Biochemist: The target is UPF0758 protein Plut_0598, from Chlorobiaceae.

Target sequence: MRIHDLDPENRPRERFLSSGPSALSSAELLALVLRSGTRHLNIVDTCQRIIAENGLERLASMTLGELQKTPGIGQAKAMQIVAIFELNNRLHHTRNTNRRVQGAKDVFEYMSGRIPDETQEHLFVLHLNTKNQVTKCVRVTVGTLNASLIHPREVFKSAIRESAHAIILVHNHPSGDTEPSNADRQVTTLLKQASAVIQIDLLDHVIIGKTSWFSFRESNLLG

Starting minibinder: MSEDLEEWQAEVLRRLRRLARRRGGRAARYLRILENPEVFMIIASIMTREEFFELLERRARRRRR

The predicted pose of the binder on its target:
């Protein structure tokens, strides 16, 4: 082992700065967190071993005692590992719990990470229960959005089948521009009228951009 | 819209006009909405004629339950 190779933190740290966290392995990411204020021989290798032997899922459930049986992992590092996965569990619980929708910002946040190919337009229908919690996200169309691609019957058939109390329409514009088209406006009016007869409220239509959204309800365009 | 669908819509509108004269309110609102043939076609694509008439009867008679 050369003197330059004795500090593995420098290589993962350099790649993090130049190429971002996605360029690092799980072991390298863990090693960055576990590095104390002193140089540690083989911290990356220790993280590789514990991840290879257990996998991330098992590692996330290991106790302080179990973790400390790993050579190179004392009480301090074991606590760091437990804390990382506890924070992740809390974040995961928030994302997977039925979110209550109070406004279009909540819809925008809910859709984060749920649009599979942002280079195409997708239309989704969110089903809501009587507490305005999202119970299901149904994808209806893929491709260029226009009035002929929004099939009003497909929107309501799934909501009726699933016994939804209310729905929210969501679609993305790959361009990032959230201004509604004339087709978007016409379809929204039509669906709002149908919803009144069917007794499944259309609460909003939200257009998702990269960092912003447009809400028909909040813009007084829902009818 | 087919002639069968137009006839169905006409029957629905006739029934709603009668209900609106007797009850007003909700029946009058449904009349205005269902005069739009695009809305009517959506409803017709989702449920049968029998299901739709039953829905209208329940909505119009709510207080008699």
């Amino acid at each position: 082992m050369r003197i330059h190779d004795l500090d593995p933190e420098n290589r993962p740290r350099e790649r993090f700065l130049s190429s971002g966290p996605s360029a690092l392995s799980s072991a390298e990411l863990l090693a960055l967190v576990l590095r104390s204020g002193t140089r540690h021989l083989n911290i990356v290798d220790t993280c590789q071993r514990i991840i290879a032997e257990n996998g991330l899922e098992r590692l996330a459930s290991m106790t302080l005692g179990e973790l400390q049986k790993t050579p190179g992992i004392g009480q301090a590092k074991a606590m760091q590992i437990v804390a990382i996965f506890e924070l992740n569990n809390r974040l995961h619980h928030t994302r997977n719990t039925n979110r209550r929708v109070q406004g279009a910002k909540d819809v925008f946040e809910y859709m984060s990470g749920r649009i599979p190919d942002e280079t195409q337009e997708h239309l989704f229908v969110l089903h809501l229960n009587t507490k305005n919690q999202v119970t299901k996200c149904v994808r209806v169309t893929v491709g260029t959005l226009n009035a002929s691609l929004i099939h009003p019957r497909e929107v309501f058939k799934s909501a009726i089948r699933e016994s939804a109390h209310a729905i929210i329409l969501v679609h993305n514009h790959p361009s990032g521009d959230t201004e509604p088209s004339n087709a978007d406006r016409q379809v929204t009016t039509l669906l709002k009228q149908a919803s009144a007869v069917i007794q499944i409220d259309l609460l909003d239509h939200v257009i998702i951009g990269k960092t912003s959204w447009f809400s028909f309800r909040e813009s007084n365009l829902l009818g | 819209m087919s002639e069968d669908l137009e006839e169905w819509q006409a029957e629905v509108l006739r029934r709603l006009r009668r209900l609106a004269r007797r009850r007003g309110g909700r029946a009058a609102r449904y009349l205005r909405i269902l005069e739009n043939p695009e809305v009517f076609m959506i409803i017709a694509s989702i449920m049968t004629r029998e299901e739709f008439f039953e829905l209208l009867e329940r909505r119009a008679r709510r207080r008699r339950r």

Structural biologist: All structures and outcomes here are model predictions, untested by experiment.

Biochemist: What happens to binding when the binder carries Y30W, I42M and F52H?

Structural biologist: It probably deteriorates sharply. In the starting design, Tyr30 and Phe52 lie against the target's Val197, Tyr30 hydrogen-bonds to target Gln199, and Ile42 meets target Pro152 and Leu190. The variant has no reliable placement. Reshaping this hydrophobic face and adding a polar histidine may spoil the fit, so the starting sequence remains the working design.

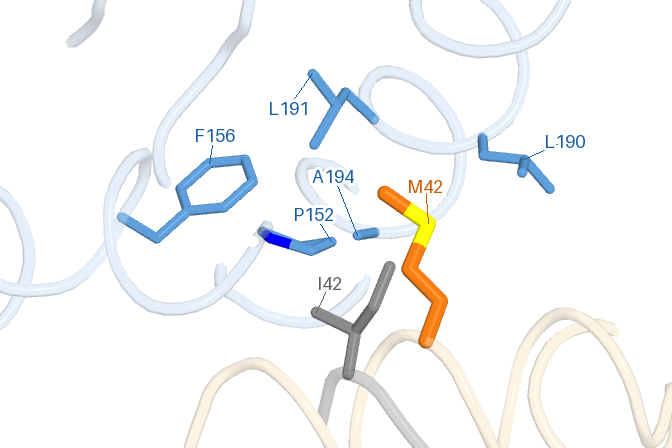
I42M near target Pro152, Phe156 and Leu190, with the old side chain gray, the new one orange and target residues blue. Throughout, dashed lines are the polar contacts of just the one model drawn; a bond that most other predictions lack is treated as absent in the text.

Biochemist: Does the R29Q, Y30I, V39W variant bind more tightly than the working design?

Structural biologist: No, it is predicted to bind far less tightly, with no dependable docking. Binder Arg29 only grazes target Ala196, but Val39, on helix 3, nestles against target Leu190, Gln193 and Ala194. Tryptophan may be too large there, and Ile30 cannot keep the tyrosine's hydrogen bond.

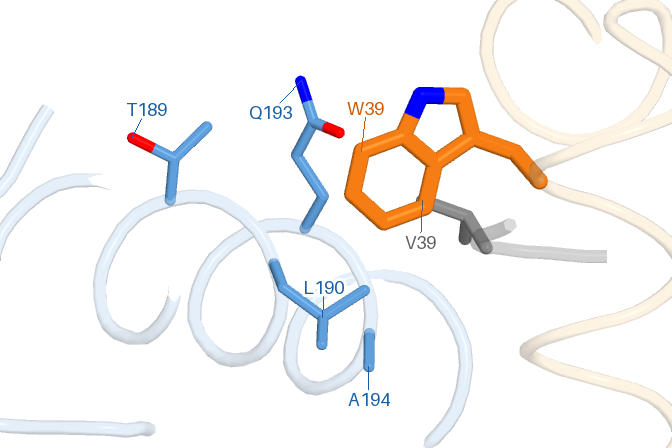
V39W beside target Leu190, Gln193 and Ala194.

Biochemist: Are E38S and S45P likely to hurt the interaction?

Structural biologist: Yes, probably badly, and the complex becomes uncertain. Binder Glu38 rests on target Leu190, and Ser45 on target Arg153. Serine offers leucine less surface than glutamate does, while proline may distort helix 3.

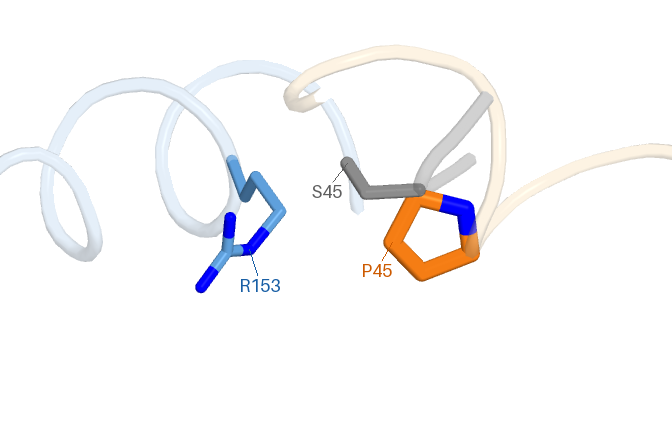
S45P next to target Arg153.

Biochemist: Would F52M with L55M make a stronger or weaker candidate?

Structural biologist: Stronger, it seems, and this becomes the working design. On helix 4, Met52 gives up the phenylalanine's contact with target Val197, which Met55 only brushes, as leucine did. Binder Ile46 loses target Arg153, but binder Arg59 gains hydrogen bonds to the backbone of target Val197 and Ile198. Flexible methionines perhaps let the helix settle differently.

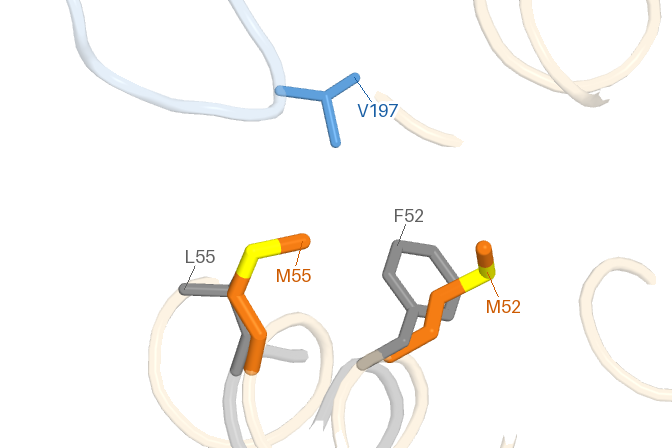
L55M and F52M with target Val197.

Biochemist: How does binding respond to R26A, E38L and V39I?

Structural biologist: It probably falls steeply. Binder Arg26 is marginal, skimming target Gln199, while Glu38 covers target Leu190 and Val39 meets target Gln193 and Ala194. No trustworthy arrangement emerges to explain the loss, though even isoleucine might crowd position 39.

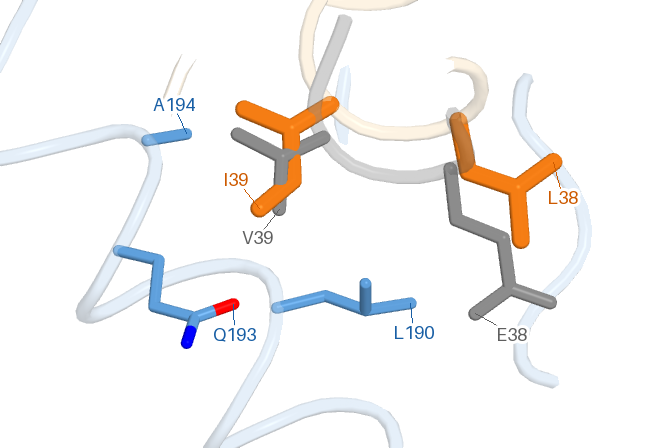
V39I and E38L facing target Leu190, Gln193 and Ala194.

Biochemist: Does the I43V, S45G, I46A variant bind more tightly?

Structural biologist: Yes, by prediction, and all these mutations carry forward. Binder Val43 keeps target Ala194, Val197 and Ile198, and Ala46 keeps target Phe156. Gly45 loses the backbone hydrogen bond to target Arg153, now only grazing it and Lys157. Meanwhile binder Glu38 gains target Leu149, Val39 regains Leu190, and Ile42 reaches Phe156. Smaller side chains plausibly let helix 3 sit closer.

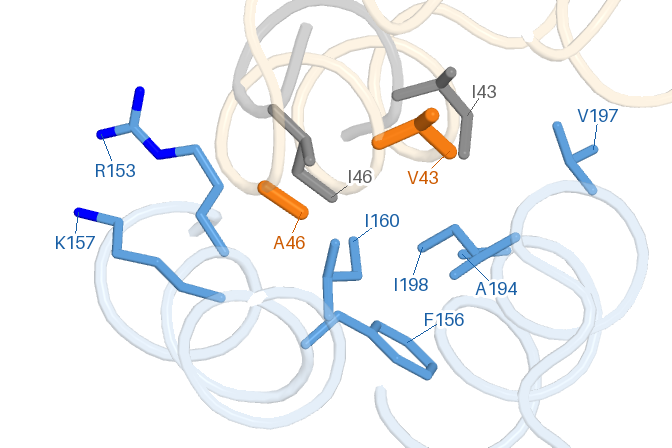
I43V and I46A among target Phe156, Ala194, Val197 and Ile198.

Biochemist: Would Y30L and R65Q harm the interaction?

Structural biologist: Yes, they likely would. Binder Leu30 still touches target Val197 but lacks the hydroxyl that bonded to Gln199. Position 65 makes no lasting contact either way. Binder Met41 gains a backbone hydrogen bond to target Arg153, but Ile42 loses target Leu191 and Arg59 loses its bond to the Ile198 backbone. Those losses may outweigh the gain.

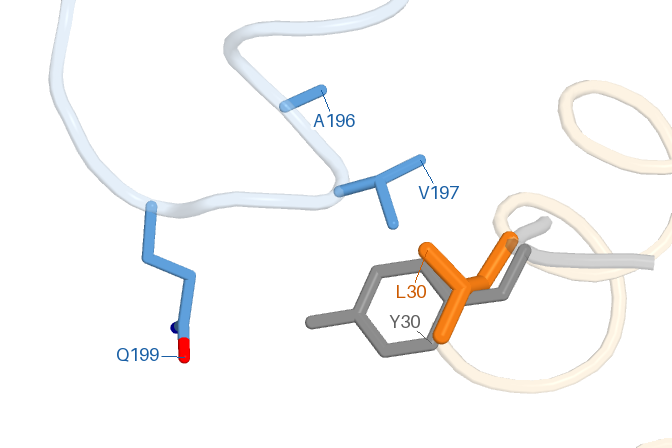
Y30L near target Ala196, Val197 and Gln199.

Biochemist: Is the E38R, G45V variant a stronger or weaker candidate?

Structural biologist: Much weaker, it seems, with no credible bound position. Binder Glu38 lies against target Leu149 and Leu190, and Gly45 sits by target Arg153 and Lys157. Arginine reverses the charge near a basic patch, and valine adds branching where room may be scarce.

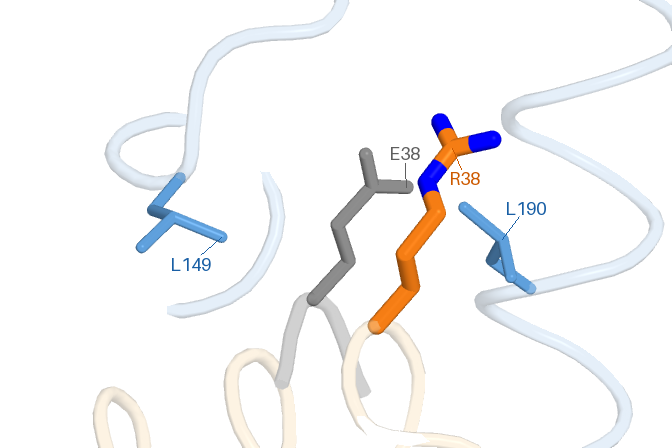
E38R beside target Leu149 and Leu190.

Biochemist: What do A46H, M47E and R59H do to binding?

Structural biologist: They probably weaken it greatly, leaving the docking unresolved. Histidine may crowd target Phe156, where binder Ala46 fits. Glu47 puts a charge in the loop that skirts hydrophobic target Ile160 and Ile198, and His59 may be too short for the arginine's backbone hydrogen bonds.

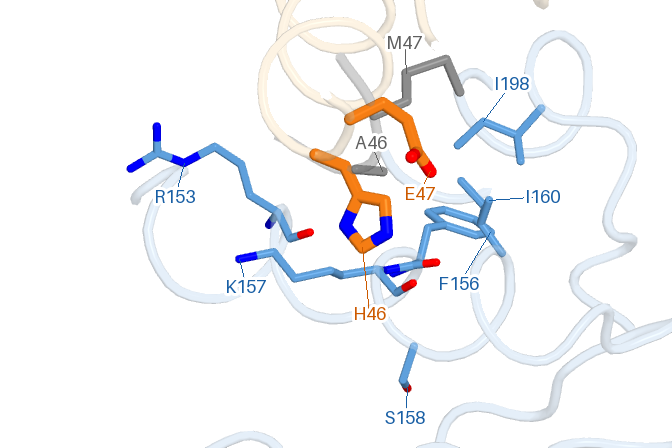
A46H and M47E, laid onto the earlier design's pose, near target Phe156, Ile160 and Ile198.

Biochemist: Does the Q9H, Y30L, R59Q variant hold the target more tightly?

Structural biologist: Yes, it is expected to, and it becomes the working design. Binder position 9 stays off the interface, and Leu30 again keeps target Val197 without bonding to Gln199. Gln59 loses the target's Ile198 backbone but retains the Val197 backbone bond and adds one to Gln199. Binder Val39 loses target Leu190. The glutamine amide may take over the tyrosine's polar role, which could explain why Y30L fares differently here.

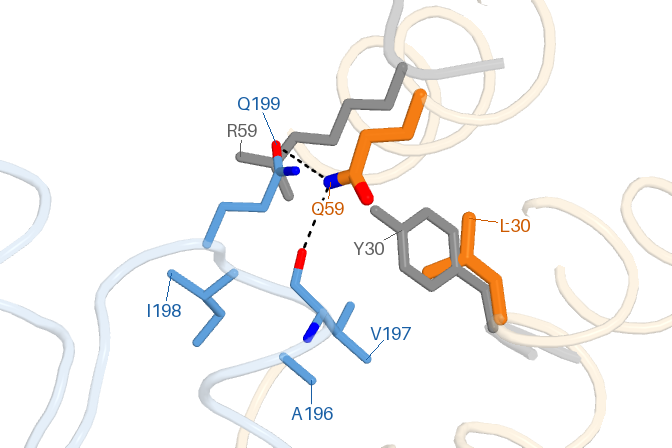
R59Q and Y30L around target Val197, Ile198 and Gln199.

Biochemist: Are I33W and Q59T likely to damage the interaction?

Structural biologist: Yes, they likely do. On helix 2, Trp33 keeps the isoleucine's contacts with target Gln193 and Val197 and adds Ala196. Binder Met47 gains target Ile198, while Val39 loses Ala194. Thr59 makes no persistent contact, presumably being too short, and the lost hydrogen bonds may cost more than the added packing returns.

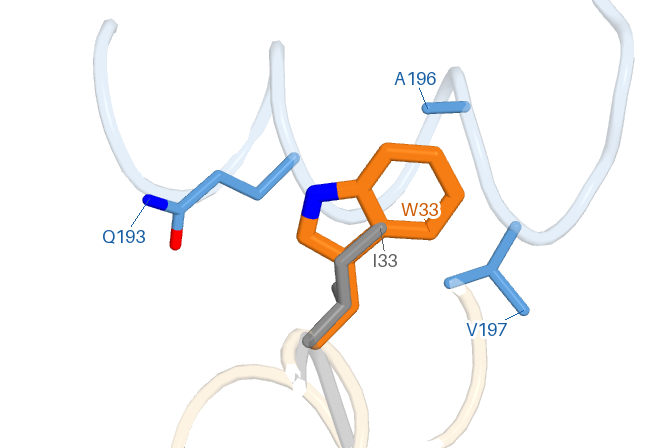
I33W against target Gln193, Ala196 and Val197.

Biochemist: Would V43W with A46Y be stronger or weaker?

Structural biologist: Far weaker, it seems, and it cannot be placed reliably. Binder Val43 fits against target Ala194, Val197 and Ile198, and Ala46 against Phe156. Large rings here could wedge helix 3 away.

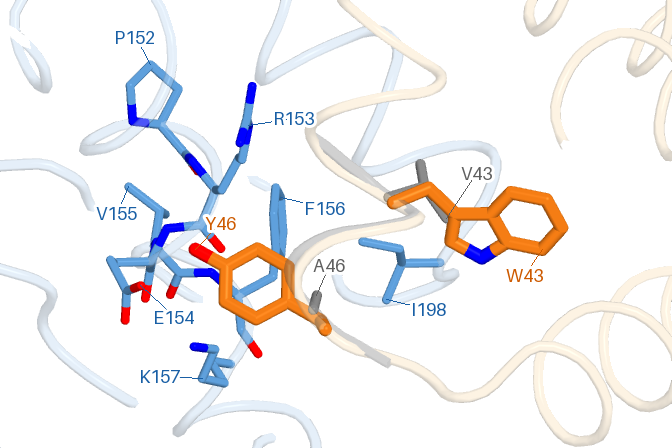
A46Y and V43W, laid onto the earlier design's pose, near target Arg153, Phe156 and Ile198.

Biochemist: What happens to binding with I42V, G45Q and L56W?

Structural biologist: It probably drops sharply. Binder Val42 keeps most of the isoleucine's partners but misses target Leu191. Gln45 merely skims target Pro152 and Arg153, and Trp56 loses the leucine's faint touch on Val197. Binder Met47 gains target Ile198, but Glu38 leaves Leu190, and Gln59 loses its Val197 backbone bond and its packing against Gln199. The fit apparently loosens across the interface.

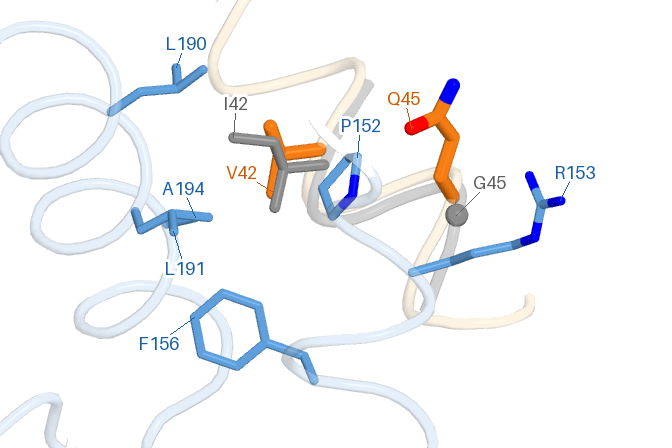
I42V and G45Q near target Pro152, Arg153, Phe156 and Leu191.

Biochemist: Does the V43A, A46Y variant bind more tightly?

Structural biologist: No, much less tightly in the prediction. Binder Ala43 retains only target Val197. Tyr46 trades target Phe156 for Arg153, Lys157 and Ile160, hydrogen-bonding to the Arg153 backbone. Binder Leu30 and Ile33 both lose Val197, and Glu38 loses Leu190. Tyrosine may lever the binder off its hydrophobic seat while alanine underfills it.

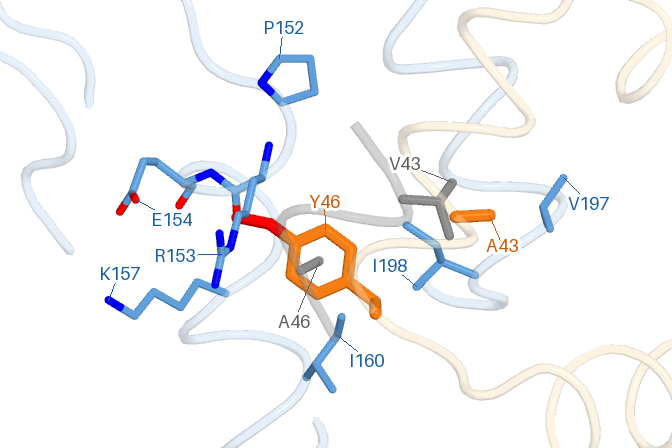
A46Y and V43A with target Arg153, Lys157, Ile160 and Val197.

Biochemist: Should I expect I33M, N36Y and M47L to hurt the interaction?

Structural biologist: Yes, probably severely. Binder Met33 keeps target Val197 but loses Gln193. In the loops, Tyr36 loses the asparagine's light contact with target Leu190 and Gln193, while Leu47 settles against Ile160. These modest changes don't explain so large a drop.

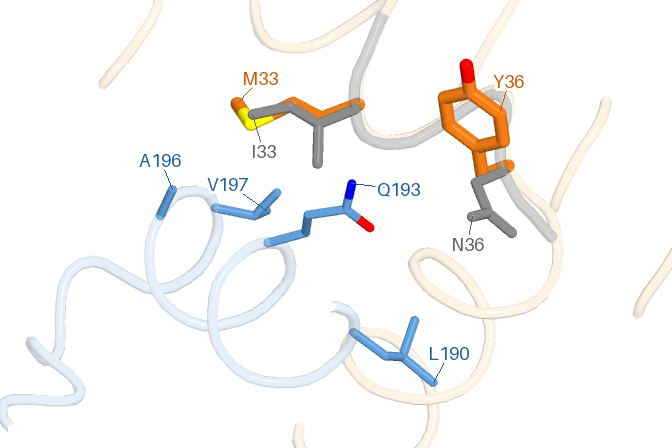
I33M and N36Y near target Leu190, Gln193 and Val197.

Biochemist: Which design comes out best overall?

Structural biologist: The one carrying Q9H, Y30L, I43V, S45G, I46A, F52M, L55M and R59Q. It is predicted to bind far better than the start, with a confidently modelled interface.

Final sequence: MSEDLEEWHAEVLRRLRRLARRRGGRAARLLRILENPEVFMIVAGAMTREEMFEMLERQARRRRR

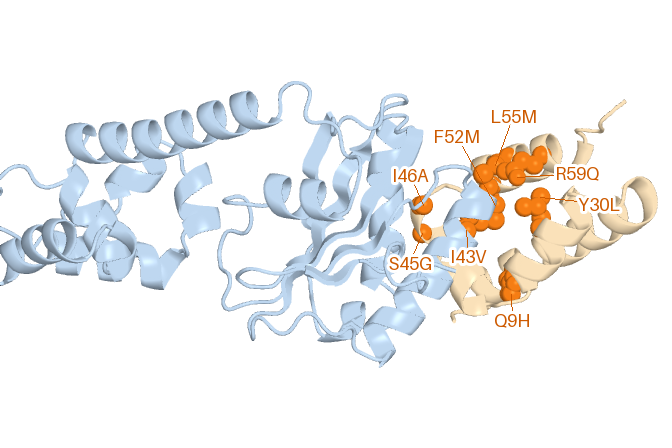
The whole final complex, with the target pale blue, the binder pale orange and side chains that differ from the start as orange spheres.

Biochemist: What does this target want from a binder?

Structural biologist: The predictions favor compact hydrophobic side chains against its helices. Binder Leu30, Ile33, Leu34, Val43 and Met55 surround target Val197. Ile42 spans target Pro152, Phe156, Leu190, Leu191 and Ala194, supported by Glu38 on Leu190 and Val39 on Gln193 and Ala194. Glycine at binder position 45 and alanine at 46 appear to allow a close approach near Phe156. At the edge, position 59 suits a polar side chain long enough to hydrogen-bond, with glutamine reaching the Val197 backbone and Gln199.

The predictions disfavor large rings at 39, 43 and 46, proline or bulk at 45, replacing Glu38, and shortening Ile42 or Gln59. Every variant combines mutations, so these individual preferences remain inferences.